Mutating a minibinder against a bacterial EVE domain protein

The target is an EVE domain-containing protein from bacteria. Its binding site consists of an exposed beta strand and the surface beside it, which includes several aromatic side chains.

Target sequence: MVDEGDLILIYQEDQPVAFARIEYIEPDIKKDWHQVTLLLLSLPVQEVTWILRWSYVQGEPYTMGGKPMRLEKVERVIRPQQKEEEDPKGASREKGTGKTGRVIPFKKP

Starting binder, 75 residues: GREIETRQRVPKAAIAAMSPAELRAFYSQNAPFMIPPGVSASDEEIERQVERAVDQALSSKDSVVTTTYTFKDDD

Predicted starting complex, target first:
Amino acid sequence: MVDEGDLILIYQEDQPVAFARIEYIEPDIKKDWHQVTLLLLSLPVQEVTWILRWSYVQGEPYTMGGKPMRLEKVERVIRPQQKEEEDPKGASREKGTGKTGRVIPFKKP
Amino acid sequence: GREIETRQRVPKAAIAAMSPAELRAFYSQNAPFMIPPGVSASDEEIERQVERAVDQALSSKDSVVTTTYTFKDDD
């Protein structure tokens, strides 16, 4: 789920246009809408408060100013290459197929 | 037929680092993103709000400049 503190990538017309961190999600006066405060990681950085449905925050496509929009959570980068080069014990432990798809998780302490 | 507000906050230090042309481009580039879903705003209205934002950014003494964008539902 996408929530406060998560990093997102904002798409406009199917093109990635900005990274942002979700600072706050607060209820709006319109039921089912939220005031979503984002720190846009642009140059210069800026903070914006948008009015969005929860489903849009979770990645459902929507329209803003007549343009298709989509928010996508950016997962932390797991370093499978670095972990794959280490001894298999304790390396590359992923929940399922997190990144590489060719992980040899192996070993428990 | 209600007024809807979105907000944009920019550090004064960042504003001070931009030329007037860069500042206008910055606000113009971001203003379309301030339109809430399901709301229409003309290019003329957006430009007017950008002009206001630029004027506020240049005159504000706050360490963070807040711009409020106001829109009406089509009713």

In the starting design, binder Arg7 and Arg9 pair their backbones with target Thr49 and Glu47. The binder's second helix and the following loop lie alongside, reaching target Pro44, Gln46, Trp50 and Tyr62. All structures and effects described here are computed, and none has been confirmed by experiment. Each variant is made from, and compared with, the best design so far, called the reference.

1. How would F33R change the binder's engagement with the target? Result: It greatly strengthens predicted engagement. In the second helix, binder Phe33 rests against target Gln12, Val17, Trp50 and Met69. Arginine keeps the Val17 contact and the backbone hydrogen bond to Trp50, and trades the other packing for a hydrogen bond to Gln12. A long side chain with a polar tip probably suits this partly polar patch. F33R is carried forward in the new reference.

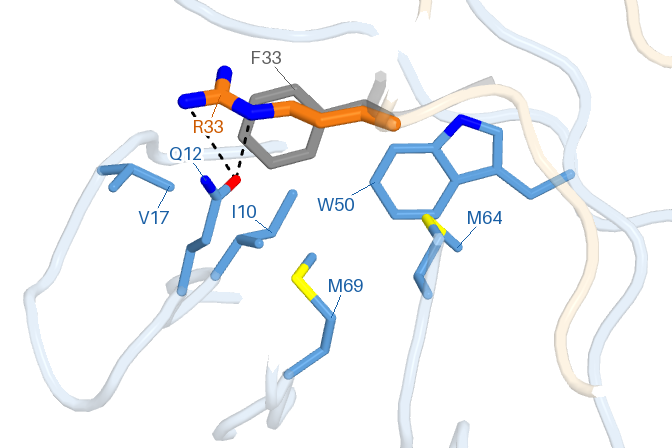
F33R, with the old side chain gray, the new one orange, and target residues including Gln12, Val17 and Trp50 blue. Each close-up shows one of several predicted models, with close polar atoms joined by dashes; a bond that most other predictions lack is treated as absent in the text.

2. Is V10N/R33Y likely to gain or lose affinity? Result: It is predicted to lose a great deal. Binder Val10, in the first strand, only grazes target Val45 and Gln46, while binder Arg33 bonds to target Gln12. The variant cannot be placed reliably on the target, so its contacts are unknown and neither mutation can be singled out.

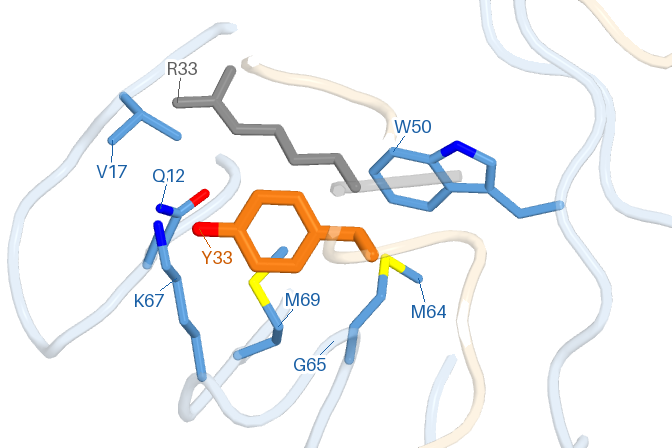
R33Y overlaid on the reference pose, near target Gln12, Val17 and Trp50.

3. Suppose P37A/S40T were present: would this be a poorer binder? Result: Yes, a much poorer one is predicted. Both positions lie in the loop after the second helix. Binder Pro37 nestles against target Trp33, Leu52, Tyr56 and Tyr62, and alanine keeps the aromatic contacts but loses Leu52. Neither serine nor threonine at binder position 40 touches the target consistently.

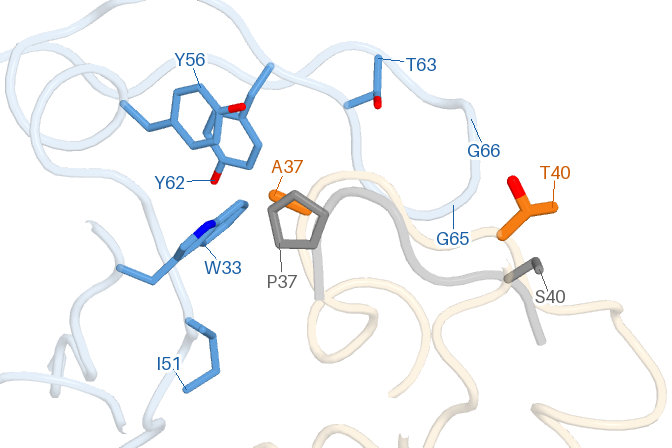
P37A/S40T with target Trp33, Tyr56 and Tyr62.

4. How would P37A alone change engagement? Result: It sharply weakens predicted engagement. Contact with target Leu52 again disappears, and this mutation is enough for a large loss without S40T. The proline ring probably fills the hydrophobic patch better than a methyl group does, and may also stiffen the loop.

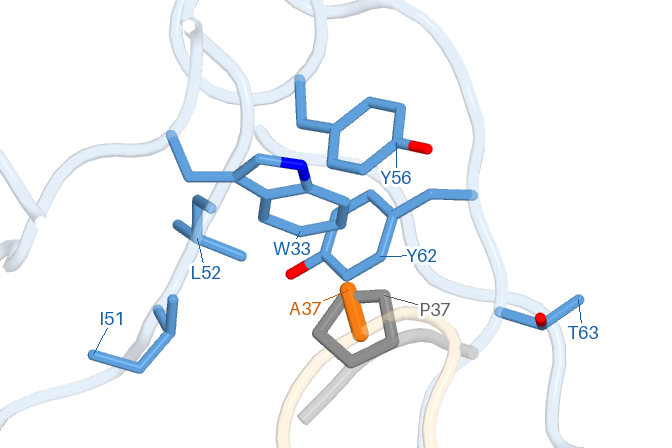
P37A with target Trp33, Leu52, Tyr56 and Tyr62.

5. Should R33F/A57V gain or lose affinity? Result: A large loss is expected. Binder Phe33 recovers its original packing but gives up the hydrogen bond to target Gln12. Binder position 57, in the third helix, has no lasting target contact before or after. Given the first variant, the return to phenylalanine is the likely cause.

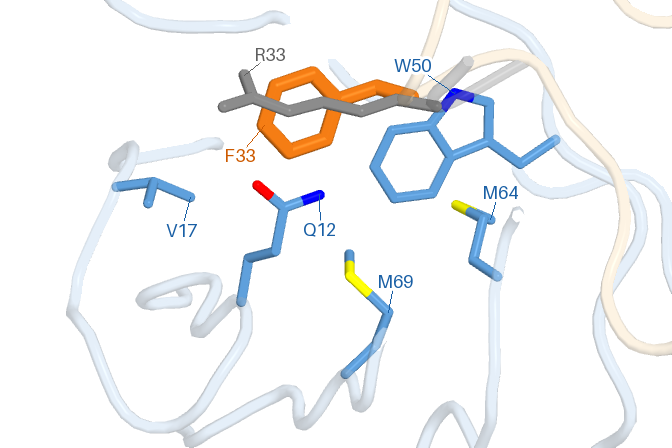
R33F with target Gln12, Val17, Trp50 and Met69.

6. With T6I, would the design bind more poorly? Result: Yes, far more poorly in the prediction. Binder Thr6, in the first strand, brushes target Thr49, Trp50 and Ile51. Isoleucine settles against Ile51 and binder Arg2 gains contact with target Ile29, but binder Met34 loses its packing against target Trp50. The added contacts may come at the cost of a more valuable one.

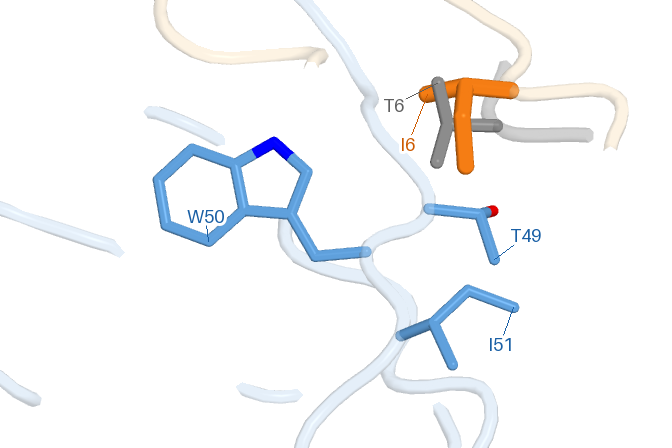
T6I beside target Thr49, Trp50 and Ile51.

7. What would R7L/G38Y do to engagement? Result: Modelled engagement is much weaker. In the reference, binder Arg7 pairs its backbone with target Thr49, and binder Gly38, in the loop, lightly touches target Thr63. No dependable bound arrangement emerges for the variant. Tyrosine might crowd the loop, but its effect is not separated from that of R7L.

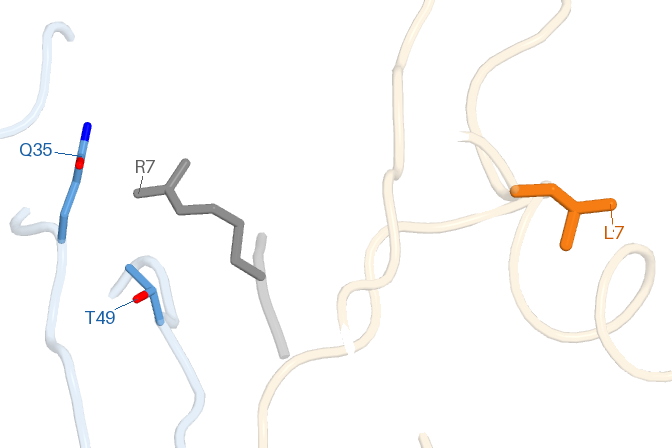
R7L overlaid on the reference pose, near target Gln35 and Thr49.

8. Is affinity likely to rise or fall with V10I/R33L? Result: It is predicted to fall steeply. Binder Ile10, like valine, only skims target Gln46. Binder Leu33 keeps the backbone hydrogen bond to target Trp50 and meets Met69, but loses Gln12 and Val17. Leucine's lack of a polar tip plausibly matters, although V10I may contribute.

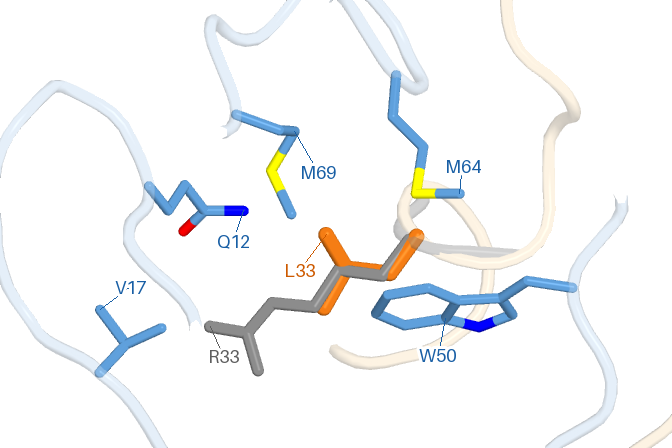
R33L with target Gln12, Val17, Trp50 and Met69.

9. Suppose P32A/K72E were present: would binding suffer? Result: Yes, predicted binding suffers badly. Binder Pro32, in the second helix, has only glancing contact with target Met64, and binder Lys72, in the second strand, has no consistent partner on the target. The variant's placement is uncertain, and the contacts do not explain the loss.

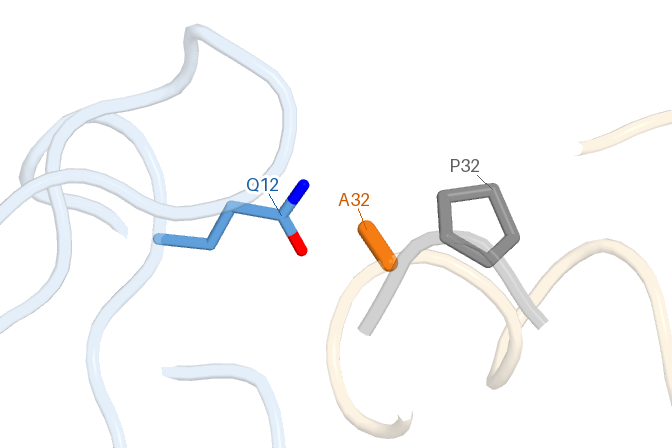
P32A with target Gln12.

10. How would V10Y change engagement? Result: It greatly weakens predicted engagement. Binder Val10 sits at the fringe of target Val45 and Gln46, and with tyrosine there the complex cannot be modelled with confidence. A lightly contacting position may still lack room for a large ring.

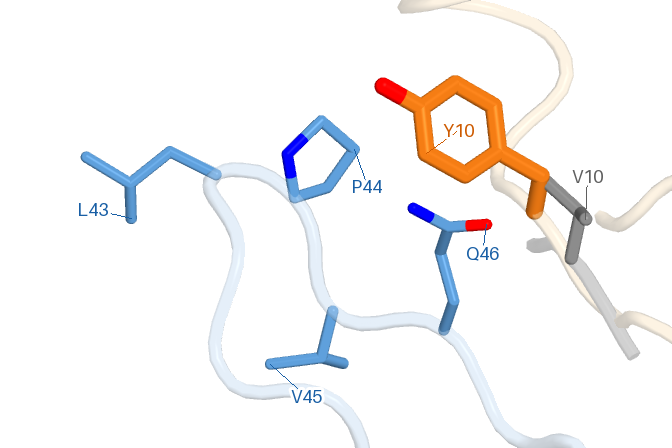
V10Y near target Pro44, Val45 and Gln46.

11. Is F26Q likely to gain or lose affinity? Result: The computed loss is large. Binder Phe26, in the second helix, lies against target Pro44 and Gln46. Glutamine replaces that packing with a hydrogen bond to Gln46, which apparently cannot make up for the broad nonpolar face of the ring.

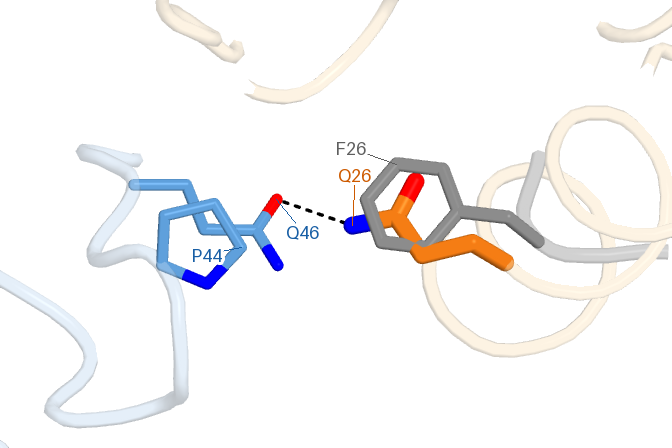
F26Q with target Pro44 and Gln46.

12. Would V10S/R33M make this a poorer binder? Result: Yes, a poorer one is predicted. Binder Ser10 still grazes target Gln46 but no longer Val45. Binder Met33 keeps the backbone bond to target Trp50 and leans on that residue, while losing Gln12 and Val17. This flexible chain may partly stand in for arginine, though the two mutations cannot be weighed separately.

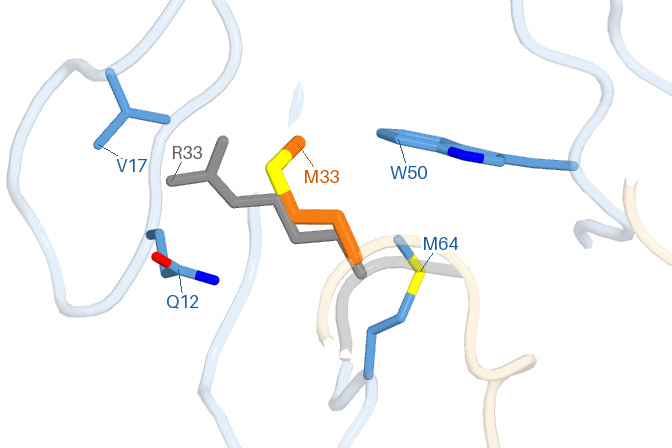
R33M with target Gln12, Val17 and Trp50.

13. How would R7K/F26P alter engagement? Result: Predicted engagement drops sharply. Binder Lys7 preserves the backbone pairing with target Thr49. Binder Pro26 keeps target Pro44 but loses Gln46, which binder Val10 now presses against. Proline offers less surface than phenylalanine and can distort a helix, making it a plausible but unproven cause.

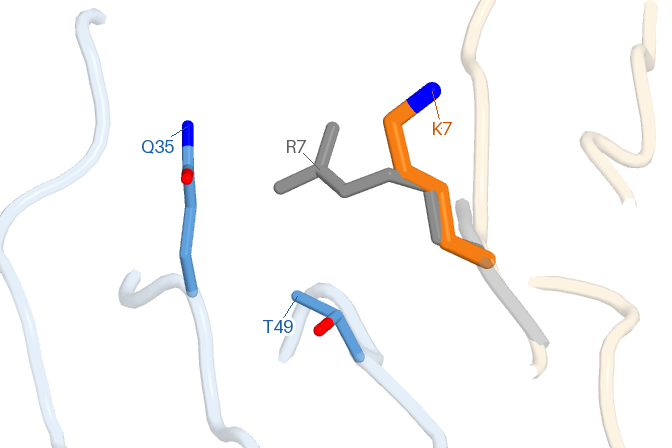
R7K with target Gln35 and Thr49.

14. Should R33L/P37A gain or lose affinity? Result: It is expected to lose heavily. The mutations remove the arginine that bonds to target Gln12 and the proline that reaches target Leu52. The variant has no trustworthy placement from which to read contacts, but the loss agrees with the earlier variants carrying either mutation.

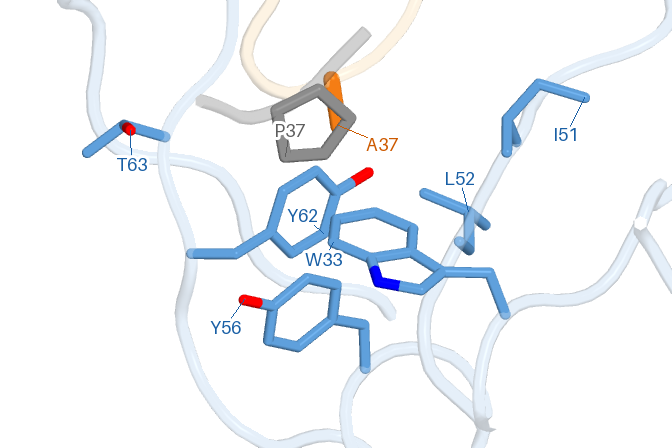
P37A near target Trp33, Leu52, Tyr56 and Tyr62.

15. Suppose R7I/K72L were present: would this be a poorer binder? Result: No, a better one is predicted. Binder Ile7 keeps the backbone bond to target Thr49, and binder Leu72, like lysine, makes no persistent target contact, so the contacts leave the gain unexplained. Isoleucine's preference for strands may help, but neither mutation is tested alone. Both join F33R in the new reference.

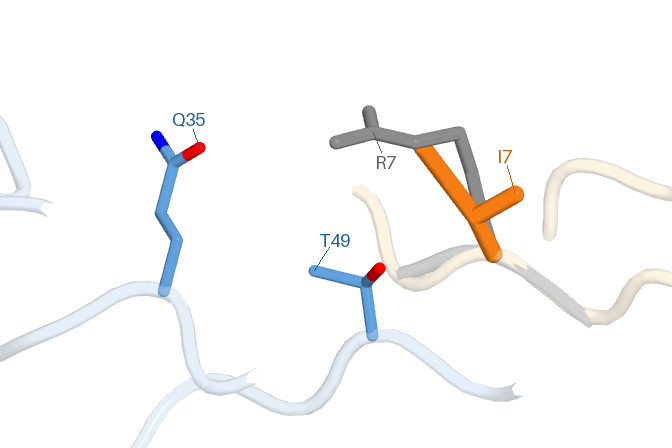
R7I with target Gln35 and Thr49.

16. How would P37Y change engagement? Result: It greatly weakens modelled engagement. Binder Pro37 fits against target Trp33, Leu52, Tyr56 and Tyr62, whereas the tyrosine variant cannot be positioned reliably. Tyrosine may be too bulky here, or the loop may depend on proline for its shape.

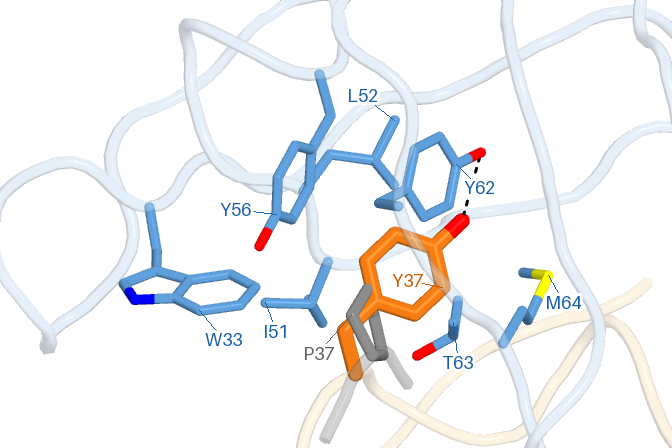
P37Y with target Trp33, Leu52, Tyr56 and Tyr62.

17. In the current reference, is P37A/S40T likely to gain or lose affinity? Result: A large loss is predicted. Of proline's partners, binder Ala37 retains only target Trp33, and binder position 40 still has no regular contact. Binder Arg2 also loses a salt bridge to target Asp28, along with its closeness to the like-charged target Lys30. R7I/K72L does not appear to lessen the need for proline.

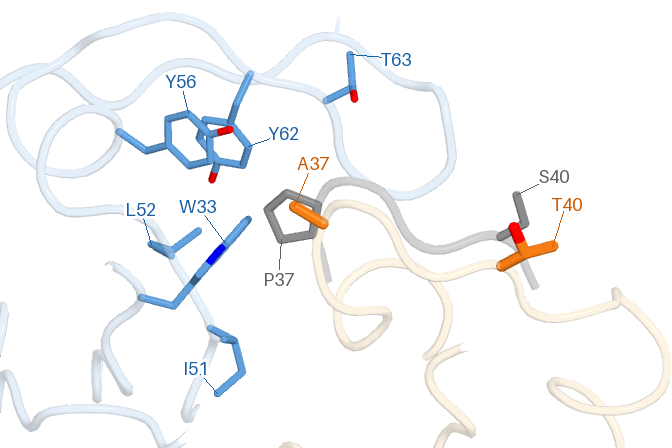
P37A/S40T with target Trp33, Leu52, Tyr56 and Tyr62.

18. With Q8S, would the design bind more poorly? Result: Yes, predicted binding is far poorer. Binder Gln8, in the first strand, hydrogen-bonds to target Gln46 and lies against Val48. Serine keeps the bond but loses the packing, probably because it is too short. Binder Val10 gains packing against target Gln46 and binder Arg2 no longer sits near target Lys30, but these shifts evidently do not compensate.

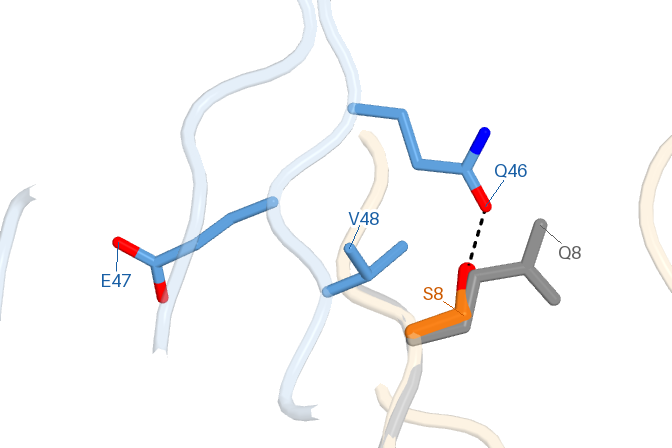
Q8S with target Gln46, Glu47 and Val48.

19. How would E5D change engagement? Result: It leaves predicted engagement about the same. At binder position 5, in the first strand, either acidic side chain only brushes target Ile51, which may be why shortening it matters little. A new hydrogen bond from binder Arg9 to target Thr49 brings no clear benefit, and E5D is not carried forward.

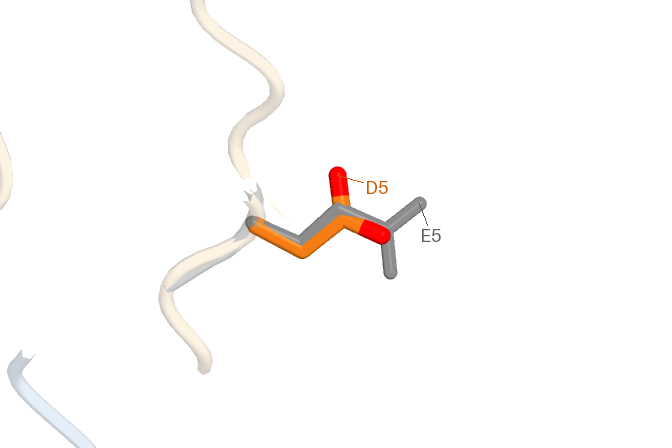
E5D, with no target residue close enough to be drawn.

The best design overall is variant 15, which carries R7I/F33R/K72L and is predicted to bind far better than the start, with a confidently modelled interface.

Final sequence: GREIETIQRVPKAAIAAMSPAELRAFYSQNAPRMIPPGVSASDEEIERQVERAVDQALSSKDSVVTTTYTFLDDD

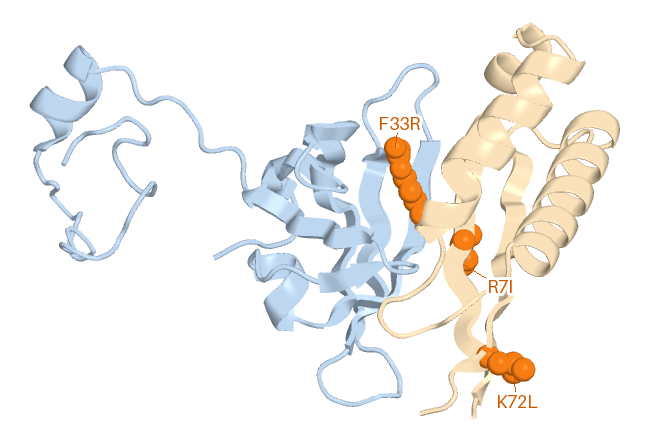
The final complex, with the target pale blue, the binder pale orange and the R7I/F33R/K72L side chains as orange spheres.

The predictions favor a binder whose first strand pairs with target Thr49 and Glu47 through positions 7 and 9, with Arg9 adding a salt bridge to Glu47. Binder position 8 does better with glutamine, long enough both to bond to target Gln46 and to cover Val48. Binder Ile7 and Leu72 are favored as a pair.

Beyond the strand, the preferred binder side chains are an aromatic ring at 26 against target Pro44 and Gln46, arginine at 33 to reach target Gln12 and Val17, and proline at 37 against target Trp33, Leu52, Tyr56 and Tyr62. The predictions argue against replacing any of these three, shortening binder Gln8 to serine, or placing isoleucine at 6 or tyrosine at 10. They also warn against judging a mutation by a new contact alone, since it may displace packing that matters more.